# Nanobody variants against MalK

The surface this nanobody covered on MalK, the ATP-binding protein of the bacterial maltose/maltodextrin transporter, combined hydrophobic side chains from helices and strands with stretches of accessible backbone and a few charged residues. All structures and binding effects described here were inferred by computation rather than observed.

Target sequence: MQMRTEIRSLHLRLKTTTVYVTHDQIEAMTMADRIVVMRDGHIAQAGAPLDLYDRPANTFVAGFIGSPAMNLIEGVGEGASVAAGGLRLPAMGASEGRKVIYGIRPEHLQLGASAEAPGLDAVVKVVEPTGSETHLVTEAGGREVVAVSRERVAVRPGDRVRLQADPVRAHLFDAGTGERIN

Starting nanobody (VHH, 125 residues): QVQLQESGGGLVQAGGSLRLSCTTSGFLSRNGAISWFRQAPGEEREFVGEIMITSGITRYADSVKGRFTISRDNAKNTFYLQMNSLKTEDTAVYYCARTRLEFSGAIFIVRYDPWGQGTQVTVSS

In silico complex, binder last:
């Protein structure tokens, strides 16, 4: 990449005195008061680490920031939901007929206790326990959807589960530009 | 640790179609994307398009939008570049690359590594 001179210039403008390179996103996010995400010589987003996590400005930042990354699903707005391949994804501000990308972070999805609760029907594909968390890779509506549970879960690959998302936690992006709309 | 191998290149007439494959081996992290680039003789590598690894969201360079489609085989670690309505200007070596973030202090930078070896596409008139 030809970014090295531009990176140095940005560090000077941000008044940082030390360039610290790491392979750990969490470490990098905790070390700085302000982050600049660069893609191909352009600023994708700049701001406090929590702002990048809580309010990614576009699908690029949403897809790279967070571990695991945000679930992003193309669909069409229906007012209080996004329709996507037979799924109805609860969201606020999904204007009727607008082509959007729905986002929900894996840690904001919960396993439903009841098949009658609102939610997504999903099939578990992979169960990745990490000790403190369990990462569930599922398929819903022909799409991969990842959930994270901090509780031990007794699910196995092939099990059908219901995933629940709070519409307040939903992110919406314009399908054409990838820019945040909510 | 992840390795990428392109295949499916060849000679095709203008207006024709060709499907390239990018086969991954080893561990492929769920954050990031698989990106396609091309390089014509005497030119620098040019972005073609990409697919986000987990979400499958795609984007394309303006020069190929509407003609090229990127997809993934859900059962295998293979990504595809479907090229339709090919033009002689599409003649190039095509590469796939793993797209990730590198963290440099307060600056997060997109990197492309590893790269595949490339596959030649030649479009004749």
């Amino acid at each position: 990449m030809q970014m090295r001179t531009e990176i140095r210039s940005l560090h000077l403008r941000l008044k940082t005195t030390t360039v610290y390179v790491t392979h750990d996103q969490i470490e990098a996010m905790t070390m700085a008061d302000r982050i600049v995400v660069m893609r191909d010589g352009h600023i994708a987003q700049a701001g406090a680490p929590l702002d990048l996590y809580d309010r990614p400005a576009n699908t690029f930042v949403a897809g790279f920031i967070g571990s695991p990354a945000m679930n992003l699903i193309e669909g069409v707005g229906e007012g209080a939901s996004v329709a996507a391949g037979g799924l109805r994804l609860p969201a606020m501000g999904a204007s009727e007929g607008r082509k959007v990308i729905y986002g929900i972070r894996p840690e904001h999805l919960q396993l439903g206790a009841s098949a009658e609760a609102p939610g997504l029907d999903a099939v578990v594909k992979v169960v990745e326990p990490t000790g403190s968390e369990t990462h569930l890779v599922t398929e819903a509506g022909g799409r991969e959807v990842v959930a994270v549970s901090r509780e031990r879960v007794a699910v196995r690959p092939g099990d059908r589960v219901r995933l629940q998302a709070d519409p307040v936690r939903a992110h919406l992006f314009d399908a054409g530009t990838g820019e945040r709309i909510n | 640790q992840v390795q990428l191998q392109e295949s499916g290149g060849g000679l095709v007439q203008a207006g024709g179609s060709l499907r390239l494959s990018c086969t991954t081996s080893g561990f492929l992290s769920r954050n990031g994307a698989i990106s396609w680039f091309r390089q014509a003789p005497g030119e620098e590598r040019e972005f073609v398009g990409e697919i986000m690894i987990t979400s499958g969201i795609t984007r394309y360079a303006d020069s190929v939008k509407g003609r090229f489609t990127i997809s993934r085989d859900n059962a295998k670690n293979t990504f595809y570049l479907q090229m339709n309505s090919l033009k002689t200007e599409d003649t190039a070596v095509y590469y796939c690359a793993r797209t990730r973030l590198e963290f440099s202090g307060a600056i997060f930078i997109v990197r492309y590594d590893p790269w595949g070896q490339g596959t030649q596409v030649t479009v004749s008139s």

Numbering is sequential along each chain and follows no antibody scheme. Each variant was built on and compared with the template, meaning the best design at that point.

## 1. T99Y

The T99Y mutation was classified as strongly reducing predicted affinity. In the starting design, Thr99 of the binder's CDR3 rested against target Phe64. With tyrosine there, the complex could not be modelled reliably, so no new contacts could be assigned. The aromatic ring may have been too large for the space beside Phe64. The starting design remained the template.

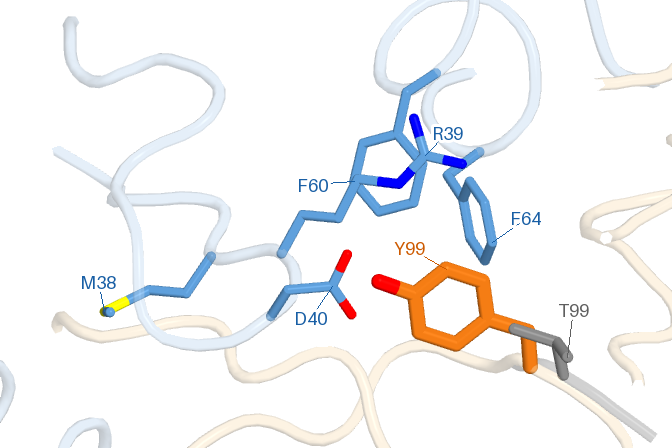
T99Y near target Phe60 and Phe64, with the old side chain in gray, the new one in orange and target residues in blue. Each close-up shows one of several predicted models, with close polar atoms joined by dashes; only those that persist from model to model count as bonds in the text.

## 2. R30Q and F108V

Next to the template, the variant with R30Q and F108V was predicted to bind far worse. Arg30 in CDR1 had formed a salt bridge with target Glu144, while Phe108 in CDR3 had sat among target Ala28, Met29, Ile35, Val37 and Ile65. Removing both the charge and the ring left no dependable binding mode. This variant alone could not divide the loss between the mutations, and neither was kept.

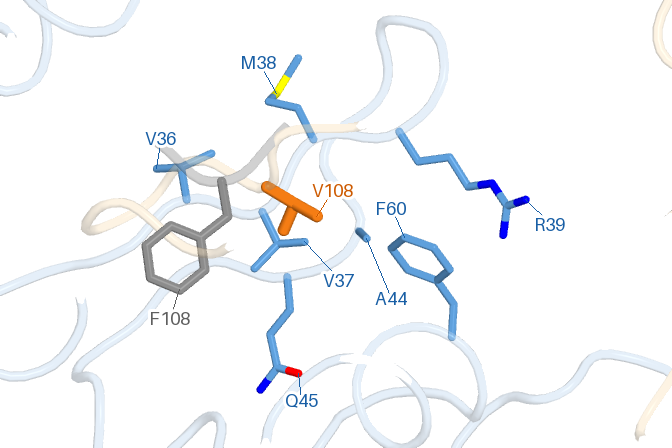
F108V near target Val36, Val37 and Met38, with the variant superimposed on the template.

## 3. F108V

With F108V alone, predicted binding got far worse. Binder Phe108 had filled a hydrophobic pocket while its backbone hydrogen-bonded to that of target Val36 and Met38. Valine is also hydrophobic but probably could not reach as deep, and the nanobody's placement became uncertain. This mutation was enough to cause a large loss without R30Q, whose own effect remained unknown.

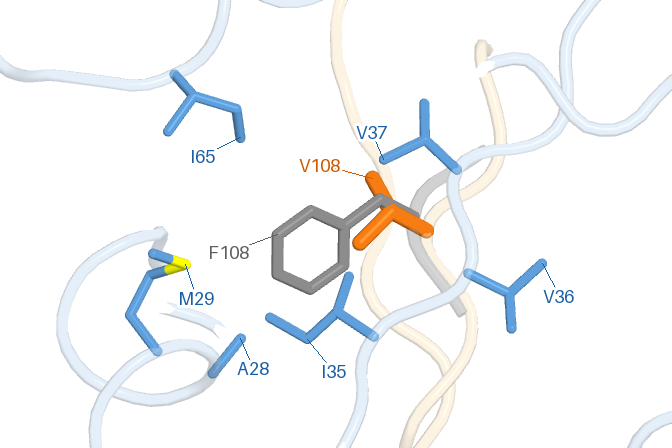
F108V among target Ala28, Met29, Ile35, Val37 and Ile65.

## 4. S55L

Carrying S55L, the nanobody was predicted to be a weaker binder than the template. Ser55 in CDR2 lay against target Leu72, and leucine touched the same residue without finding another partner. The contacts did not explain the decline, although the position may prefer a small or polar side chain. Serine was retained.

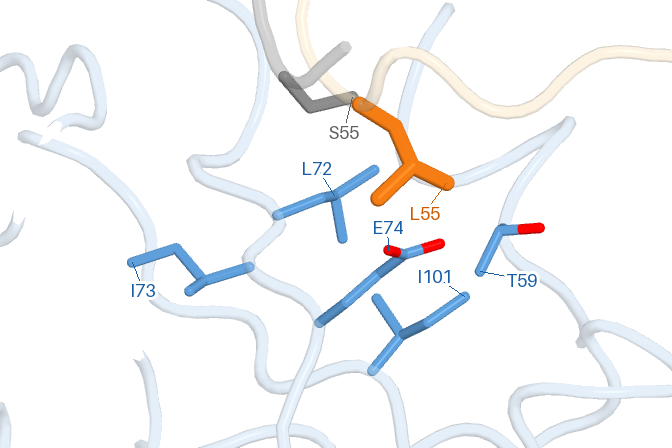
S55L near target Thr59, Leu72 and Glu74.

## 5. I57L

The I57L mutation was classed as enhancing predicted affinity. Ile57 in CDR2 had contacted target Leu72, Glu74 and Ile101. Leucine kept those neighbours and also reached target Thr59, although binder Met52 lost touch with target Phe60. Moving the side chain's branch point outward probably suited the shape of this patch while preserving its hydrophobic cover. This variant became the template.

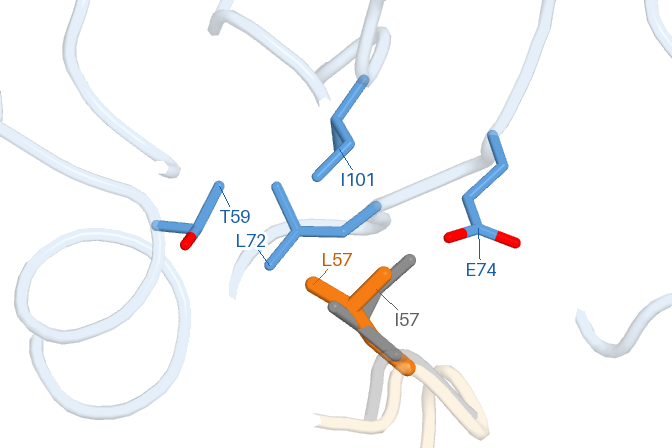
I57L beside target Thr59, Leu72, Glu74 and Ile101.

## 6. M52Q and R111K

Compared with the template, the variant with M52Q and R111K was expected to bind better. Met52 in CDR2 had leaned on target Gly63 and Phe64, whereas glutamine hydrogen-bonded to the backbone of target Thr59. Position 111 in CDR3 made no lasting contact as either arginine or lysine.

Elsewhere, binder Gly32 gained a backbone hydrogen bond with target Gly63, and binder Leu101 and Ile107 reached target Ile65 and Val36, respectively. The glutamine bond was a plausible contributor, but neither mutation was tested alone. Both were carried forward.

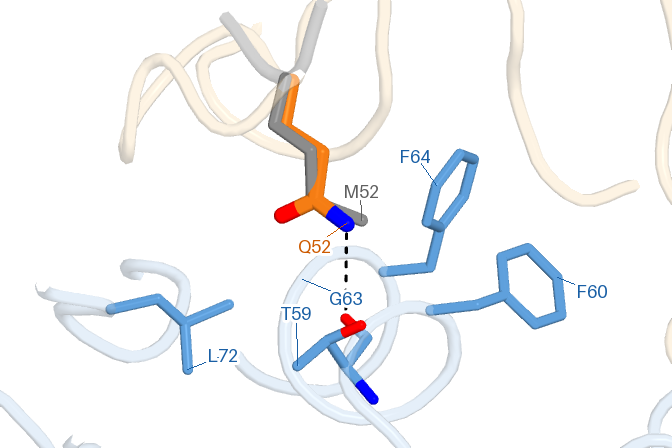
M52Q beside target Thr59, Gly63 and Phe64.

## 7. L57Q

When it came to L57Q, modelled binding got much worse. Binder Leu57 had covered target Thr59, Glu74 and Ile101. Glutamine stayed against Ile101 and hydrogen-bonded to target Thr59 and the backbone of target Ala175. Binder Asn31 and Val110 gained contacts, while those recently made by binder Leu101 and Ile107 disappeared. The new hydrogen bonds probably did not repay the cost of taking an amide out of water and giving up nonpolar packing. Leucine stayed.

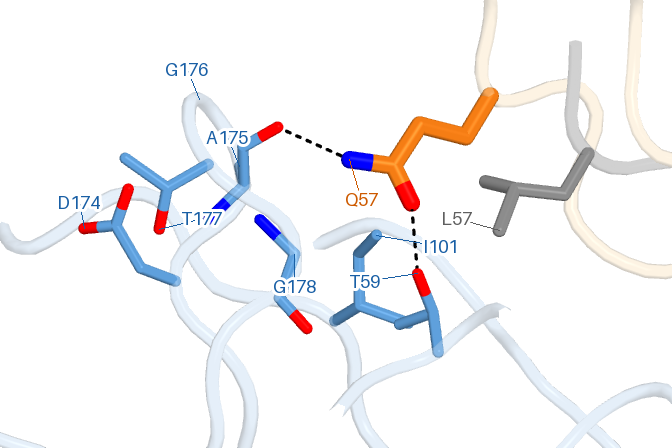
L57Q near target Thr59, Ile101 and Ala175.

## 8. F108M and V110R

With F108M and V110R in CDR3, the nanobody was computed to be a far weaker binder than the template. Binder Phe108 had occupied its hydrophobic pocket, and binder Val110 had lain against target Arg39 and Phe60. No trustworthy arrangement emerged for the variant. Methionine may have filled the pocket poorly, and arginine may have been repelled by Arg39, but these effects could not be separated. Both mutations were dropped.

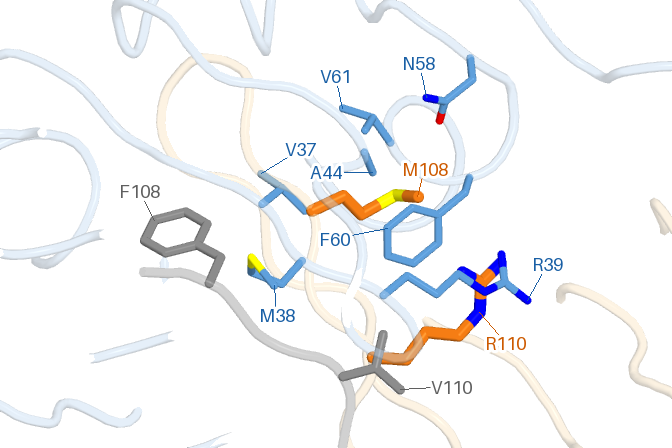
F108M and V110R near target Val37, Arg39 and Phe60, with the variant overlaid on the template.

## 9. S55W

The S55W mutation was classified as sharply lowering predicted affinity. Binder Ser55 had touched only target Leu72. Tryptophan spread over target Met70, Asn71, Leu72 and Glu144 and hydrogen-bonded to the Met70 backbone. However, binder Gly32 lost its bond to target Gly63, and binder Leu101 and Ile107 each lost a contact. Fitting the ring in may have displaced other loops. Together with S55L, this suggested that position 55 should stay small.

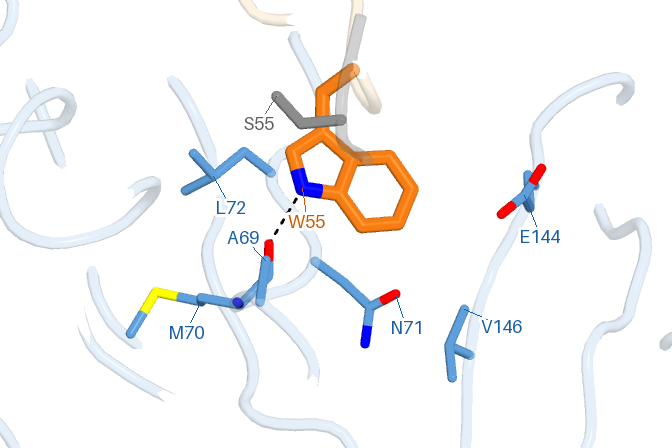
S55W against target Met70, Asn71, Leu72 and Glu144.

## 10. Q52V and S55W

Relative to the template, the variant with Q52V and S55W was predicted to bind much worse. Valine's side chain could not reproduce the hydrogen bond from binder Gln52 to target Thr59, and tryptophan again replaced the small serine beside target Leu72. The resulting complex was too uncertain to interpret. Since S55W had been strongly unfavorable alone, the effect of Q52V stayed unresolved. The template was unchanged.

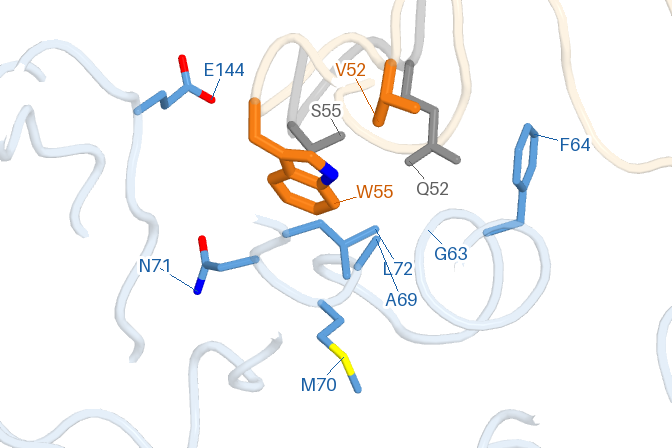
Q52V and S55W near target Gly63, Phe64, Met70 and Leu72.

## 11. I109M

With I109M, predicted binding got better. Ile109 in CDR3 had contacted target Ile7 and Met38, whereas methionine lay against Met3 and Ile7 on a target helix. Its longer, unbranched chain may have followed that hydrophobic surface more easily.

Farther away, binder Arg30 met target Pro68, and binder Arg30 and Thr54 both hydrogen-bonded to the backbone of target Ala69. Binder Val110 lost its backbone bond with target Met38. The benefit may therefore not have been purely local. I109M joined the template.

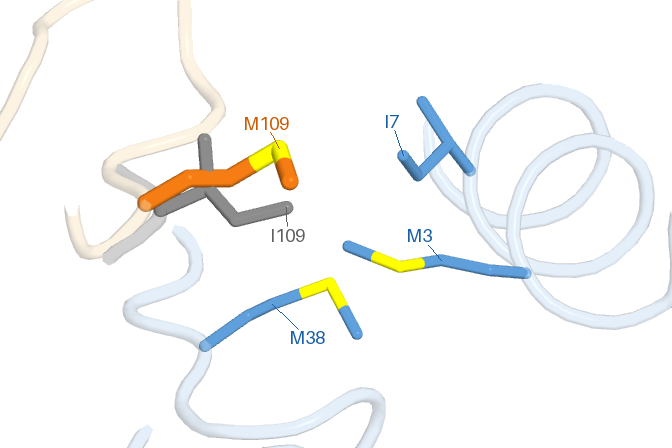
I109M beside target Met3, Ile7 and Met38.

## 12. R59W

Carrying R59W, the nanobody was expected to be a much weaker binder than the template. Arg59 in CDR2 had sat close to the like charge of target Arg39. Tryptophan removed that apparent repulsion but only grazed Arg39. Binder Thr54 lost contact with target Val146, and binder Met109 with target Ile7, although binder Val110 and Tyr112 gained hydrogen bonds. A bulky ring with little to rest on may have cost more than the charge did, and arginine was kept.

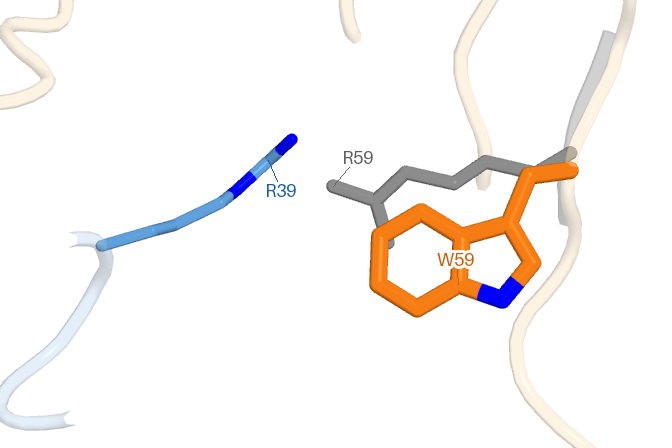
R59W near target Arg39.

## 13. E50M and V110Y

Together, E50M and V110Y were classed as greatly reducing computed affinity. Glu50 in CDR2 had formed a salt bridge with target Arg39, and Val110 in CDR3 had fitted against target Arg39 and Phe60. The variant could not be placed with confidence. Loss of the charge pair, crowding by tyrosine or both could have been responsible, and neither mutation was retained.

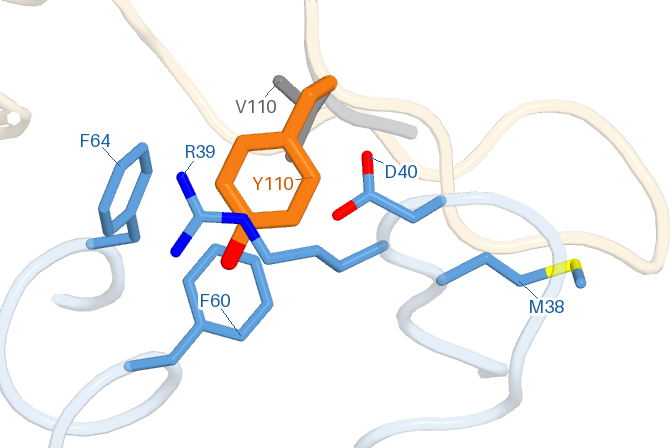
V110Y near target Arg39, Phe60 and Phe64, with the variant superimposed on the template.

## 14. E50Y

Next to the template, the E50Y variant was predicted to bind far worse. Replacing binder Glu50 removed the negative partner of target Arg39, and no reliable complex was obtained. This single mutation pointed to the value of the salt bridge, although tyrosine's bulk may have added to the loss. Glutamate stayed.

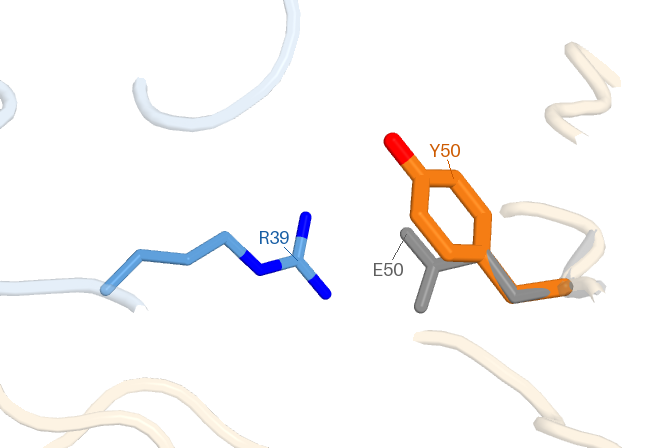
E50Y near target Arg39, with the variant overlaid on the template.

## 15. Q52F

As for Q52F, modelled binding got much worse. Binder Gln52 had hydrogen-bonded to the backbone of target Thr59, while phenylalanine pressed against target Thr59, Gly63, Phe64 and Leu72. Binder Arg30 and Gly32 lost their backbone bonds to the target, though binder Asn31, Val110 and Tyr112 gained hydrogen bonds. Broader packing apparently could not replace a well-placed polar bond, and the ring may have shifted CDR1. Glutamine was retained.

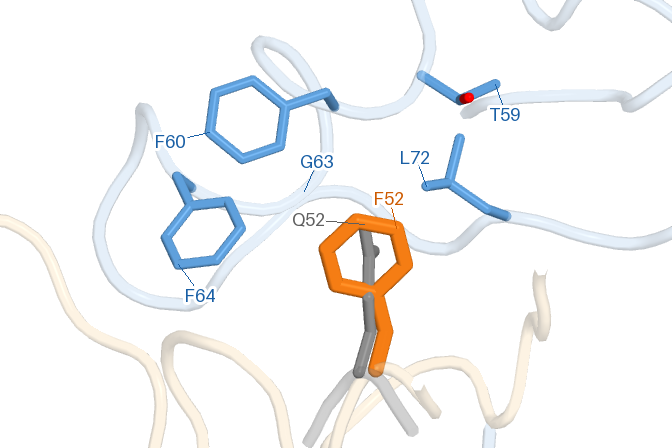
Q52F among target Thr59, Gly63, Phe64 and Leu72.

## 16. G32W and I53Y

Carrying G32W and I53Y, the nanobody was predicted to be a far weaker binder than the template. Gly32 in CDR1 had made a backbone hydrogen bond with target Gly63, whereas tryptophan merely brushed target Phe64. Position 53 in CDR2 had no persistent contact before or after. Binder Arg30 lost its hold on target Pro68 and Ala69, and binder Gln52 switched its bond from target Thr59 to Gly63. Glycine may have allowed a close approach, but an indirect effect of I53Y could not be excluded. Neither mutation was kept.

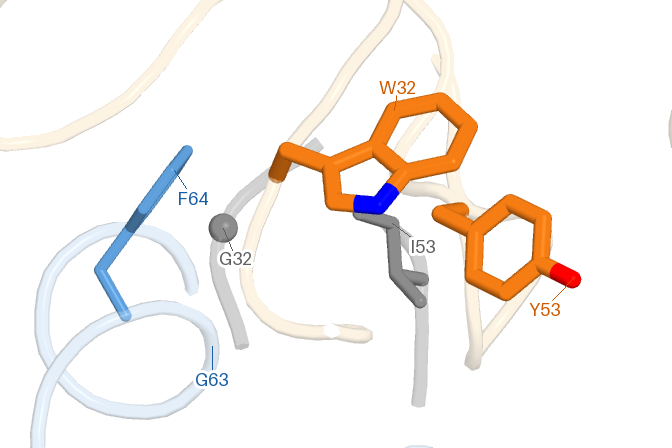
G32W and I53Y with target Gly63 and Phe64.

## The final design and what MalK favored

The best design overall was variant 11, which carried M52Q, I57L, I109M and R111K. It was predicted to bind far better than the starting nanobody, and its interface was modelled with confidence.

Final sequence: QVQLQESGGGLVQAGGSLRLSCTTSGFLSRNGAISWFRQAPGEEREFVGEIQITSGLTRYADSVKGRFTISRDNAKNTFYLQMNSLKTEDTAVYYCARTRLEFSGAIFMVKYDPWGQGTQVTVSS

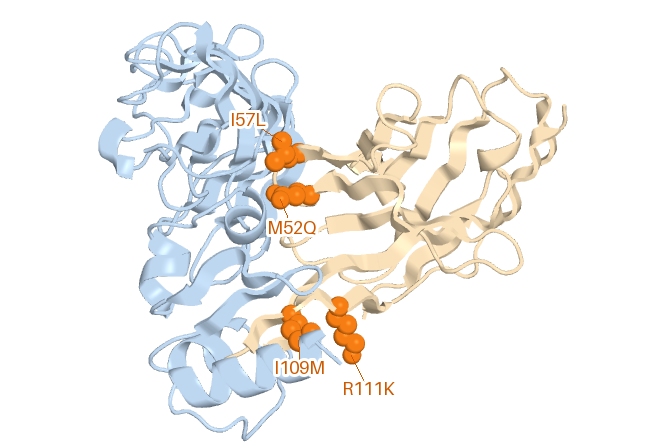
The whole final complex, with the target in pale blue, the binder in pale orange and side chains that differ from the start as orange spheres.

The predictions favored a binder whose CDR3 paired with the target backbone while covering the neighbouring hydrophobic surface. Binder Phe103, Gly105, Ala106 and Phe108 supplied backbone bonds to target Tyr20, Thr22, Val36 and Met38. Of these binder positions only 108 was varied, and it did best with an aromatic ring in its pocket. Nearby, flexible methionine was preferred at 109 and compact threonine at 99.

In CDR2, the predictions favored glutamate at 50 opposite target Arg39, glutamine at 52 to bond with the target backbone, small serine at 55 and nonpolar leucine at 57. Arginine at 59 fared better than tryptophan despite the nearby like charge. Support for binder Gly32 and Val110 was less direct, because they were changed only alongside other residues.

The changes to avoid, on these predictions, were shrinking binder Phe108, making position 57 polar and placing large aromatic side chains at 50, 52, 55, 59 or 99. Extra contacts at one position often came with losses elsewhere and did not by themselves mean stronger predicted binding.